An arginine in a loop of the target, a type III secretion system chaperone from Paraburkholderia, sits between the helix and the last strand of a 66-residue minibinder. All structures and binding effects described here are inferred by computation, and none is observed experimentally.

Target sequence: MDTKAIATQIGIVIGLPQLQLDDRGLALVQIDGCPSLHIEADPDGQCLHLYSIIALNLDSVPHEACLMLLKGNAFGGKTGGASLAFDEPAGEIILCARLEDMVIGADALKNYLEHFAAAAKYWITEYETHARTSARAAAPQNAAAFRRDWQLLAGRV

Starting binder: PEVIRFVADDGTDVVVPIVSSRQRRQARGARIRARVERRPDGSTVLTVTATADDGTRSTYIFLSRP

Predicted starting complex, target first:
Amino acid sequence: MDTKAIATQIGIVIGLPQLQLDDRGLALVQIDGCPSLHIEADPDGQCLHLYSIIALNLDSVPHEACLMLLKGNAFGGKTGGASLAFDEPAGEIILCARLEDMVIGADALKNYLEHFAAAAKYWITEYETHARTSARAAAPQNAAAFRRDWQLLAGRV
Amino acid sequence: PEVIRFVADDGTDVVVPIVSSRQRRQARGARIRARVERRPDGSTVLTVTATADDGTRSTYIFLSRP
Repeated sequence: MDTKAIATQIGIVIGLPQLQLDDRGLALVQIDGCPSLHIEADPDGQCLHLYSIIALNLDSVPHEACLMLLKGNAFGGKTGGASLAFDEPAGEIILCARLEDMVIGADALKNYLEHFAAAAKYWITEYETHARTSARAAAPQNAAAFRRDWQLLAGRV
Repeated sequence: PEVIRFVADDGTDVVVPIVSSRQRRQARGARIRARVERRPDGSTVLTVTATADDGTRSTYIFLSRP
């Protein structure tokens, strides 16, 4: 398989014909308004990995978030056929896929990349919403409310 | 969000977001060179090359729409 040829075809499809794998076998593309797209060749050159970062700078992933991500994987419809994963050494939740063989046609590749980007965009928003909601639910709420209630009751005596 | 700031080859001040831990590590301590291409449709392509001390090059491509 020619992973360099596939990377070139991806570049053509997304409007960046200069796209090529760098010295490390990697490419990173950031289109404004779109999730980042990372392209990485296997060491043996047999397939390409595609991935987008859903969330970064994570020490860990809370239990409820893990369950949400696993549910998102279960039927493939919310991932565009890709997989949600936690890249633990990087501290990142990713949407990832493998392109194991070279030629699937330019239209099919474009369609796949559009669905992949749409899924990544959806999950970035879903994870952000979940994290924000979980942070609110954890906020302390007891001390101020207790004092106000006590003062209100005392004024009735 | 965290950003990388540098000057492109045409003298333009450039600010790009950090979108992965790998990008952050590869860009820090590297020699940064950036080329700006302004397309007829009004979009801009920024090609950033980060060269490590051992000569290894990492390339990042940013596309900005008009």

The arginine is target R24. Binder residues 57–63 run past its loop and pair, backbone to backbone, with the target strand bearing L28 and Q30. The binder helix reaches target E40, Y51 and E92. Each step tests a binder mutation against the baseline, the best design so far, and only predicted improvements are carried forward.

## Step 1: S58Q

With S58Q, the binder is predicted to grip the target far less well. S58, in the last strand, hydrogen-bonds to target R24, whereas the glutamine variant cannot be placed reliably on the target. The longer side chain may not fit where the short hydroxyl does.

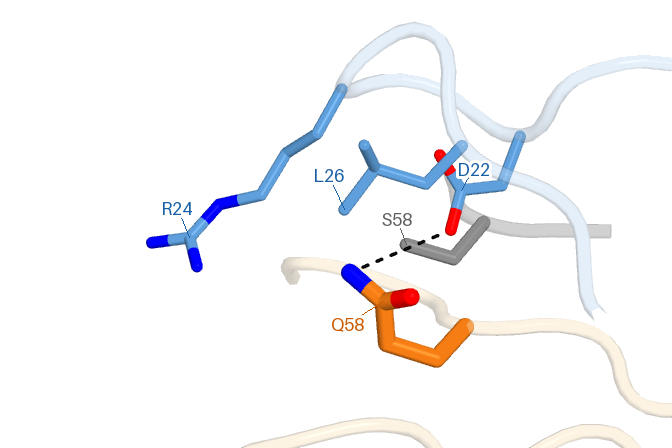
S58Q near target D22, R24 and L26, with the old side chain in gray, the new one in orange and target residues in blue. In every panel, a dashed line is a polar contact in that particular model; the text goes by what most predictions agree on, which may be fewer bonds.

## Step 2: T59S

Set against the baseline, T59S is indistinguishable in predicted binding. This strand position hydrogen-bonds to target D22 through its backbone, as does the serine, so the threonine methyl group seems dispensable.

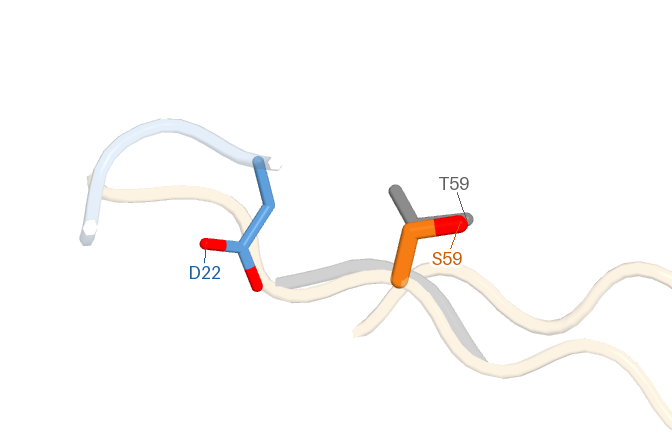
T59S beside target D22.

## Step 3: T56A

If the binder undergoes T56A, the complex is expected to form about as readily. T56, also in the last strand, rests against target R24, while alanine only grazes target D23 and R24. That packing apparently contributes little.

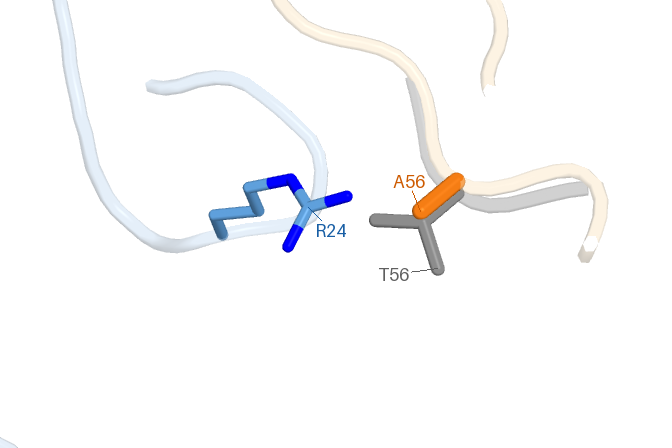
T56A and target R24, with the old binder laid onto the new pose.

## Step 4: T59I

In the T59I variant, the modelled association is about as strong as in the baseline. Isoleucine keeps the backbone hydrogen bond to target D22 and adds packing against it, without evident benefit. As with serine, the backbone appears to do the work.

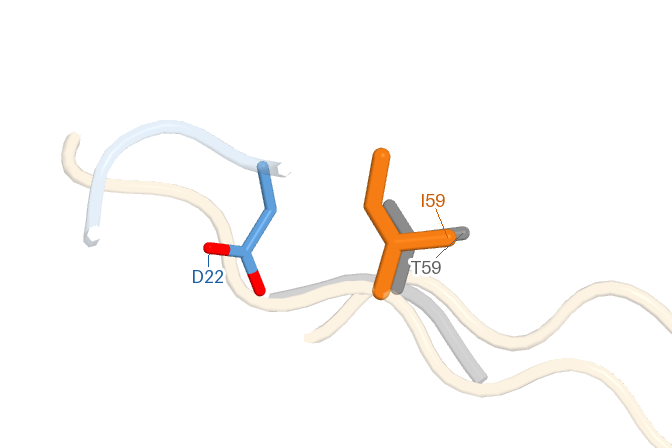
T59I beside target D22.

## Step 5: I61V

With I61V, the predicted grip is about the same. I61 pairs its backbone with target L28 and Q30 and lays its side chain against target L16 and L19. The shorter valine loses L19 but keeps the rest, which suggests that the L19 contact is optional.

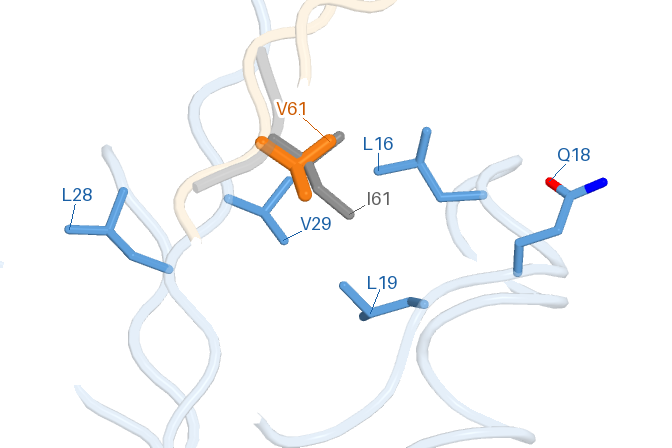
I61V among target L16, L19, L28 and V29.

## Step 6: T56S

Compared with the baseline, T56S is inferior in computed binding. Threonine leans on target R24, but the serine variant yields no dependable binding geometry. Since alanine gives up most of that packing without penalty, the contacts do not explain this result.

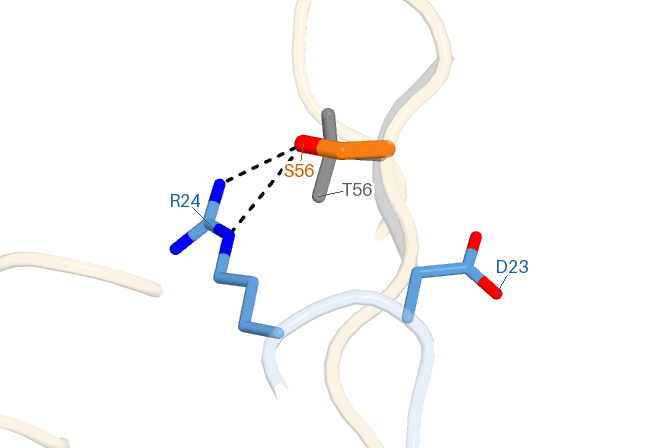
T56S near target D23 and R24.

## Step 7: S20L

If the binder undergoes S20L, the complex is predicted to form less readily. S20 lies in the loop just before the helix, against target I53. Leucine might seem a natural partner for isoleucine, yet the variant's placement is uncertain. Added bulk or the missing hydroxyl could be responsible.

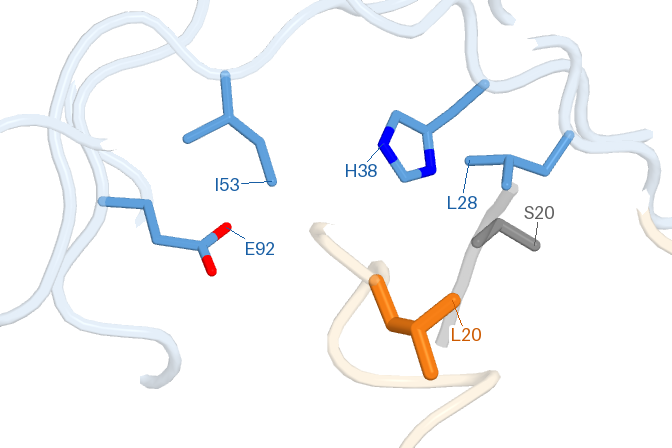
S20L among target L28, H38, I53 and E92.

## Step 8: S20A

In the S20A variant, the expected association is weaker than in the baseline. The serine's contact with target I53 again gives way to an unresolved binding mode. Because both a small and a large nonpolar replacement fare worse, loss of the hydroxyl is a likelier common cause than crowding.

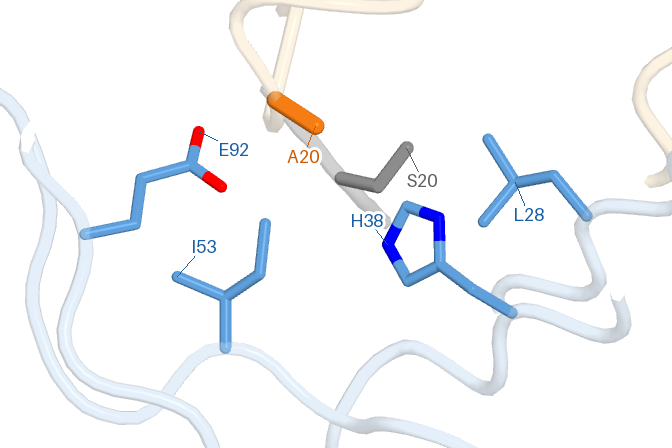
S20A among target L28, H38, I53 and E92.

## Step 9: Y60F

With Y60F, the binder is predicted to grip the target better. Both rings lie against target L28 from the last strand, and removing the hydroxyl plausibly suits this nonpolar partner. Elsewhere, binder P17 gains contact with target W150 and binder I61 loses target L19. Y60F enters the baseline.

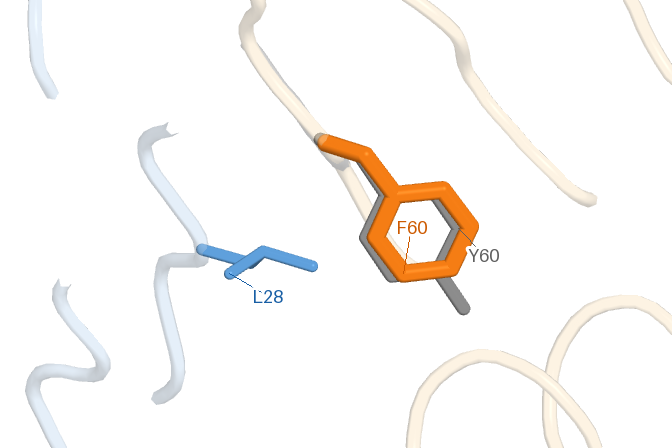
Y60F and target L28, with the old binder laid onto the new pose.

## Step 10: S58G

Against the new baseline, S58G shows inferior predicted binding. Glycine loses the hydrogen bond to target R24 and only brushes target D22. Binder Q26 gains a hydrogen bond to D22 and binder I61 regains target L19, while binder P17 leaves target W150. Taken with S58Q, this suggests that position 58 needs a short polar side chain.

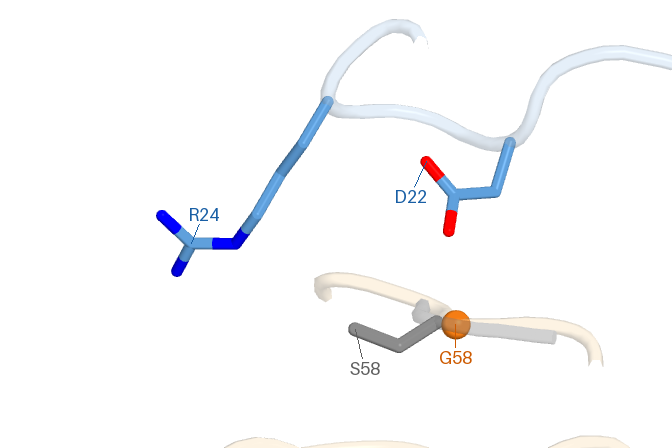
S58G near target D22 and R24.

## Step 11: T56I

If the binder undergoes T56I, the modelled complex forms about as readily. Isoleucine rests on target R24 as threonine does. Binder P17 loses target W150 at no evident cost, so that contact is unlikely to explain the benefit of Y60F.

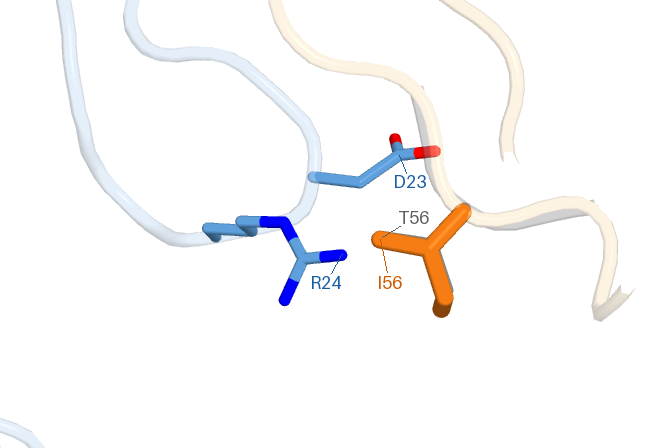
T56I near target D23 and R24.

## Step 12: Q26D

In the Q26D variant, the predicted association is stronger than in the baseline. Binder Q26, in the helix, by now makes only glancing contact with target R24 and L26. Aspartate settles against that arginine and forms a salt bridge with it. The charge pairing probably accounts for the gain, even though binder R22 loses contact with target L26. The baseline becomes Y60F/Q26D.

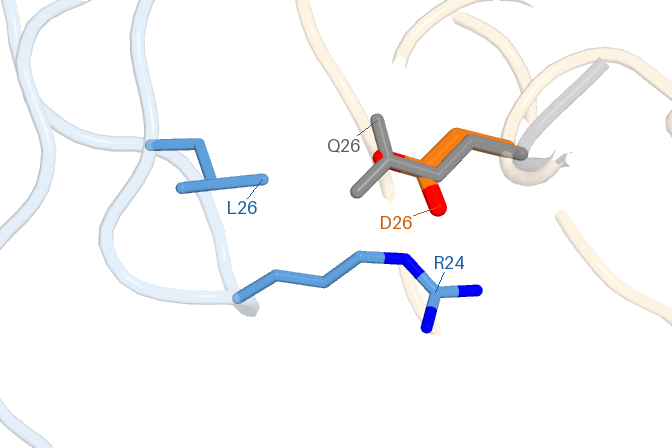
Q26D near target R24 and L26.

## Step 13: T56I

With T56I, now on the Y60F/Q26D background, the computed grip is about the same. Either residue lies against target R24, and the neighboring salt bridge evidently creates no preference for the more hydrophobic one.

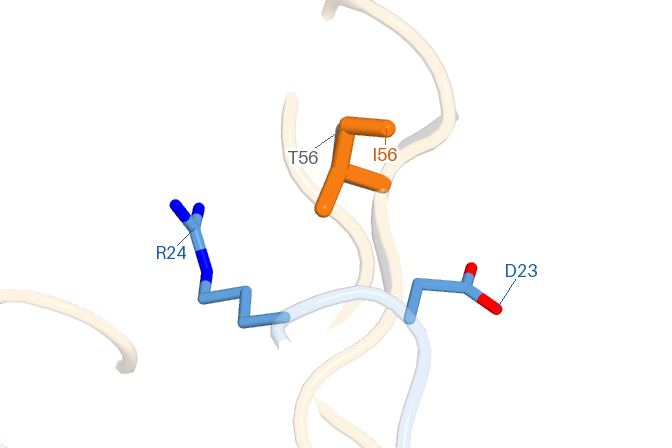
T56I beside target D23 and R24.

## Step 14: Q23D

Set against the baseline, Q23D is far inferior in predicted binding. Binder Q23 extends from the helix onto target L28, and the aspartate variant has no trustworthy docked arrangement. A short, charged side chain is probably a poor match for leucine, which offers nothing to offset the cost of stripping water from a carboxylate.

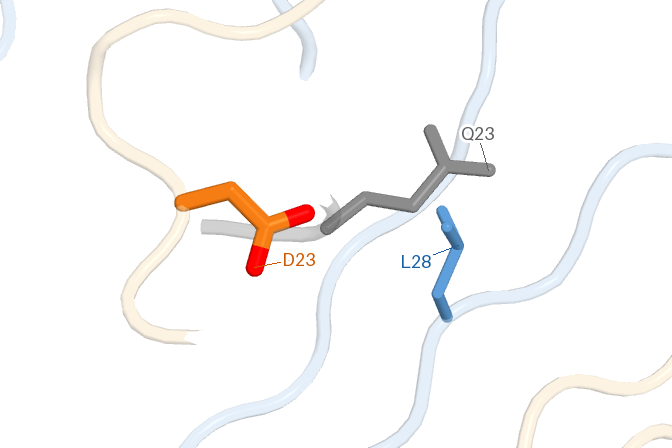
Q23D and target L28, with the variant laid onto the earlier design's pose.

## Step 15: F62A

If the binder undergoes F62A, the complex is expected to form about as readily. The ring, in the last strand, covers target Q30, which alanine scarcely reaches. Binder P17 gains a backbone hydrogen bond to Q30, and binder V19 and R22 pick up target S36 and L26, respectively. Meanwhile, binder D26 loses its packing against target R24, and binder R57 loses its backbone pairing and salt bridge with target D23. These changes may roughly cancel.

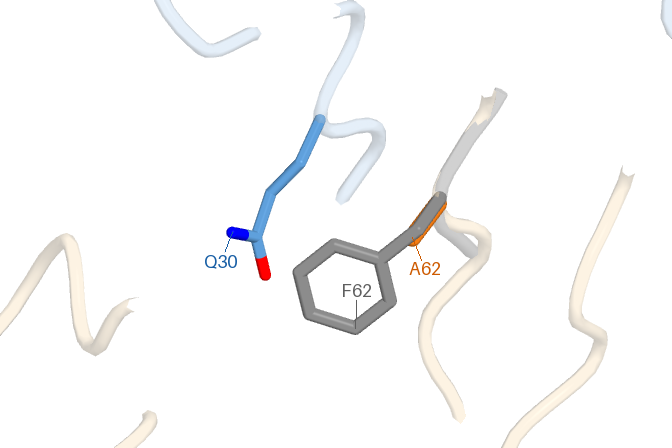
F62A beside target Q30.

## Step 16: Q23M

In the Q23M variant, the modelled association is stronger than in the baseline. Methionine meets target L28 as glutamine does, but replaces the polar amide with a flexible, nonpolar end. Together with Q23D, this points to a preference for hydrophobic reach at this helix position. The baseline becomes Y60F/Q26D/Q23M.

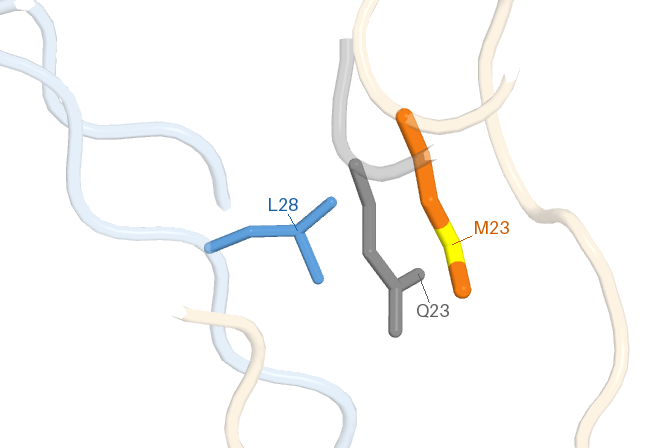
Q23M beside target L28.

## Step 17: D13E

With D13E, the binder's predicted grip is about the same. D13, in the second strand, only skims target L153 and A154, and glutamate makes no persistent contact. The position seems peripheral.

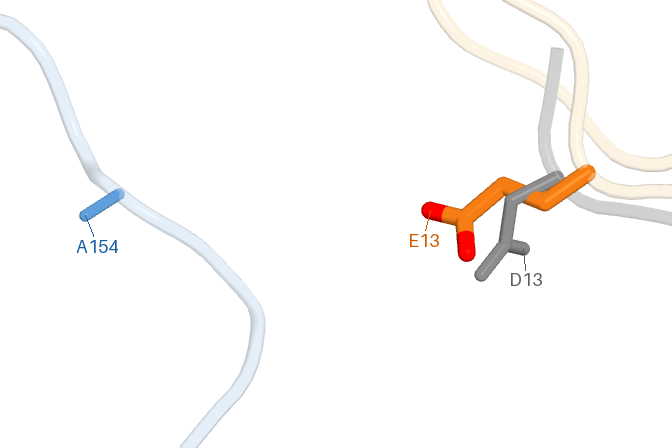
D13E near target A154.

## Step 18: F62I

Compared with the baseline, F62I is inferior in computed binding. F62 here lies against target Q30 and W150, whereas isoleucine only brushes Q30, and the binder shifts position. Binder R22 trades its packing with target Y51 and its salt bridge with target D87 for contact with target H38. Binder D26 loses its packing against target R24, and binder I61 gains target L19. Since alanine is tolerated on an earlier baseline, the shift, perhaps caused by the branched side chain, is a likelier explanation than loss of the ring alone.

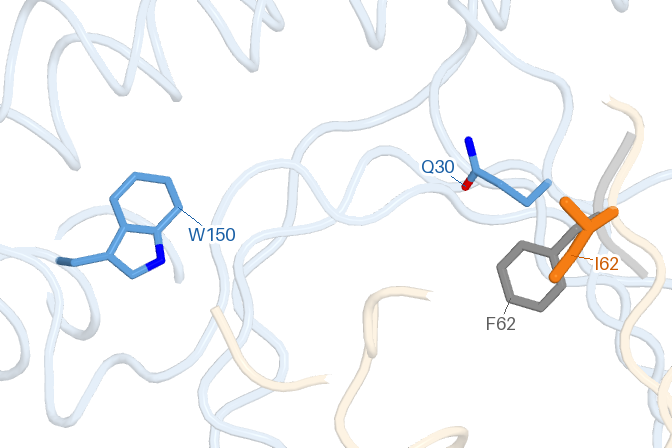
F62I near target Q30 and W150.

## Step 19: V15M

If the binder undergoes V15M, the complex is predicted to form about as readily. V15, in the second strand, makes marginal contact with target W150, and the longer methionine finds no lasting partner. Extra length apparently offers nothing here.

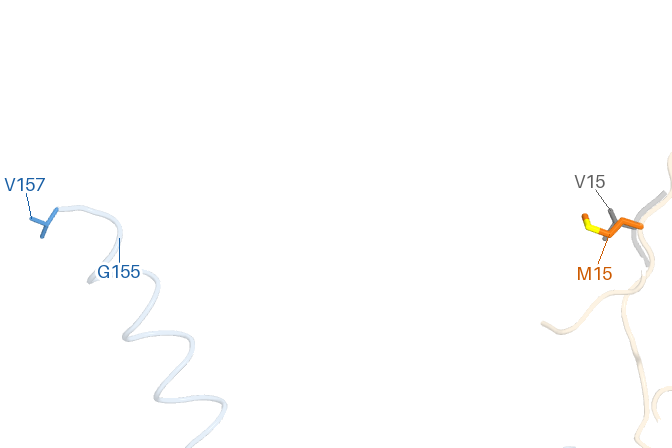
V15M near target G155 and V157.

## Final design and target preferences

The best design carries Q23M/Q26D/Y60F. Its predicted binding is far better than that of the starting binder, and its interface is modelled with confidence.

Final binder: PEVIRFVADDGTDVVVPIVSSRMRRDARGARIRARVERRPDGSTVLTVTATADDGTRSTFIFLSRP

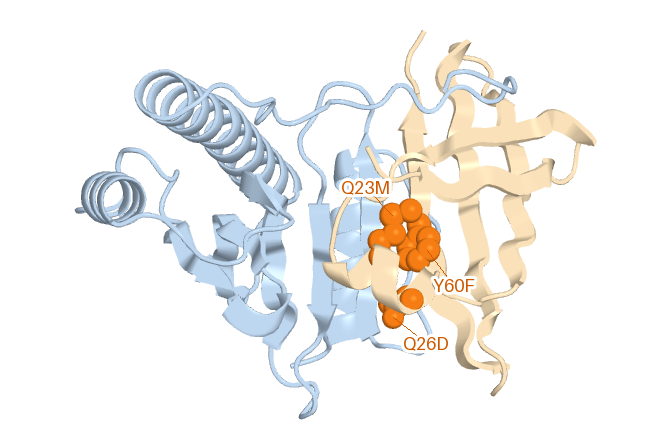
The whole final complex, with the target in pale blue, the binder in pale orange and the side chains that differ from the start as orange spheres.

The predictions favor nonpolar side chains around target L28, namely methionine at binder position 23 and phenylalanine at 60. At target R24, they favor aspartate at binder position 26 and serine at 58. Serine is also preferred at 20, where it hydrogen-bonds to target H38 in the final model.

The underlying framework is the last strand, whose backbone bonds to target D22, D23, L28, Q30 and D32. In the helix, S21 bonds to target A90 and E92, and R22 to target E40, D87 and Y51, although neither position is tested by mutation. Binder positions 13, 15, 59 and 61 tolerate the replacements tried.

The predictions argue against aspartate at binder position 23, glutamine or glycine at 58, and leucine or alanine at 20. They also disfavor serine at 56 and isoleucine at 62, although both positions accept alanine.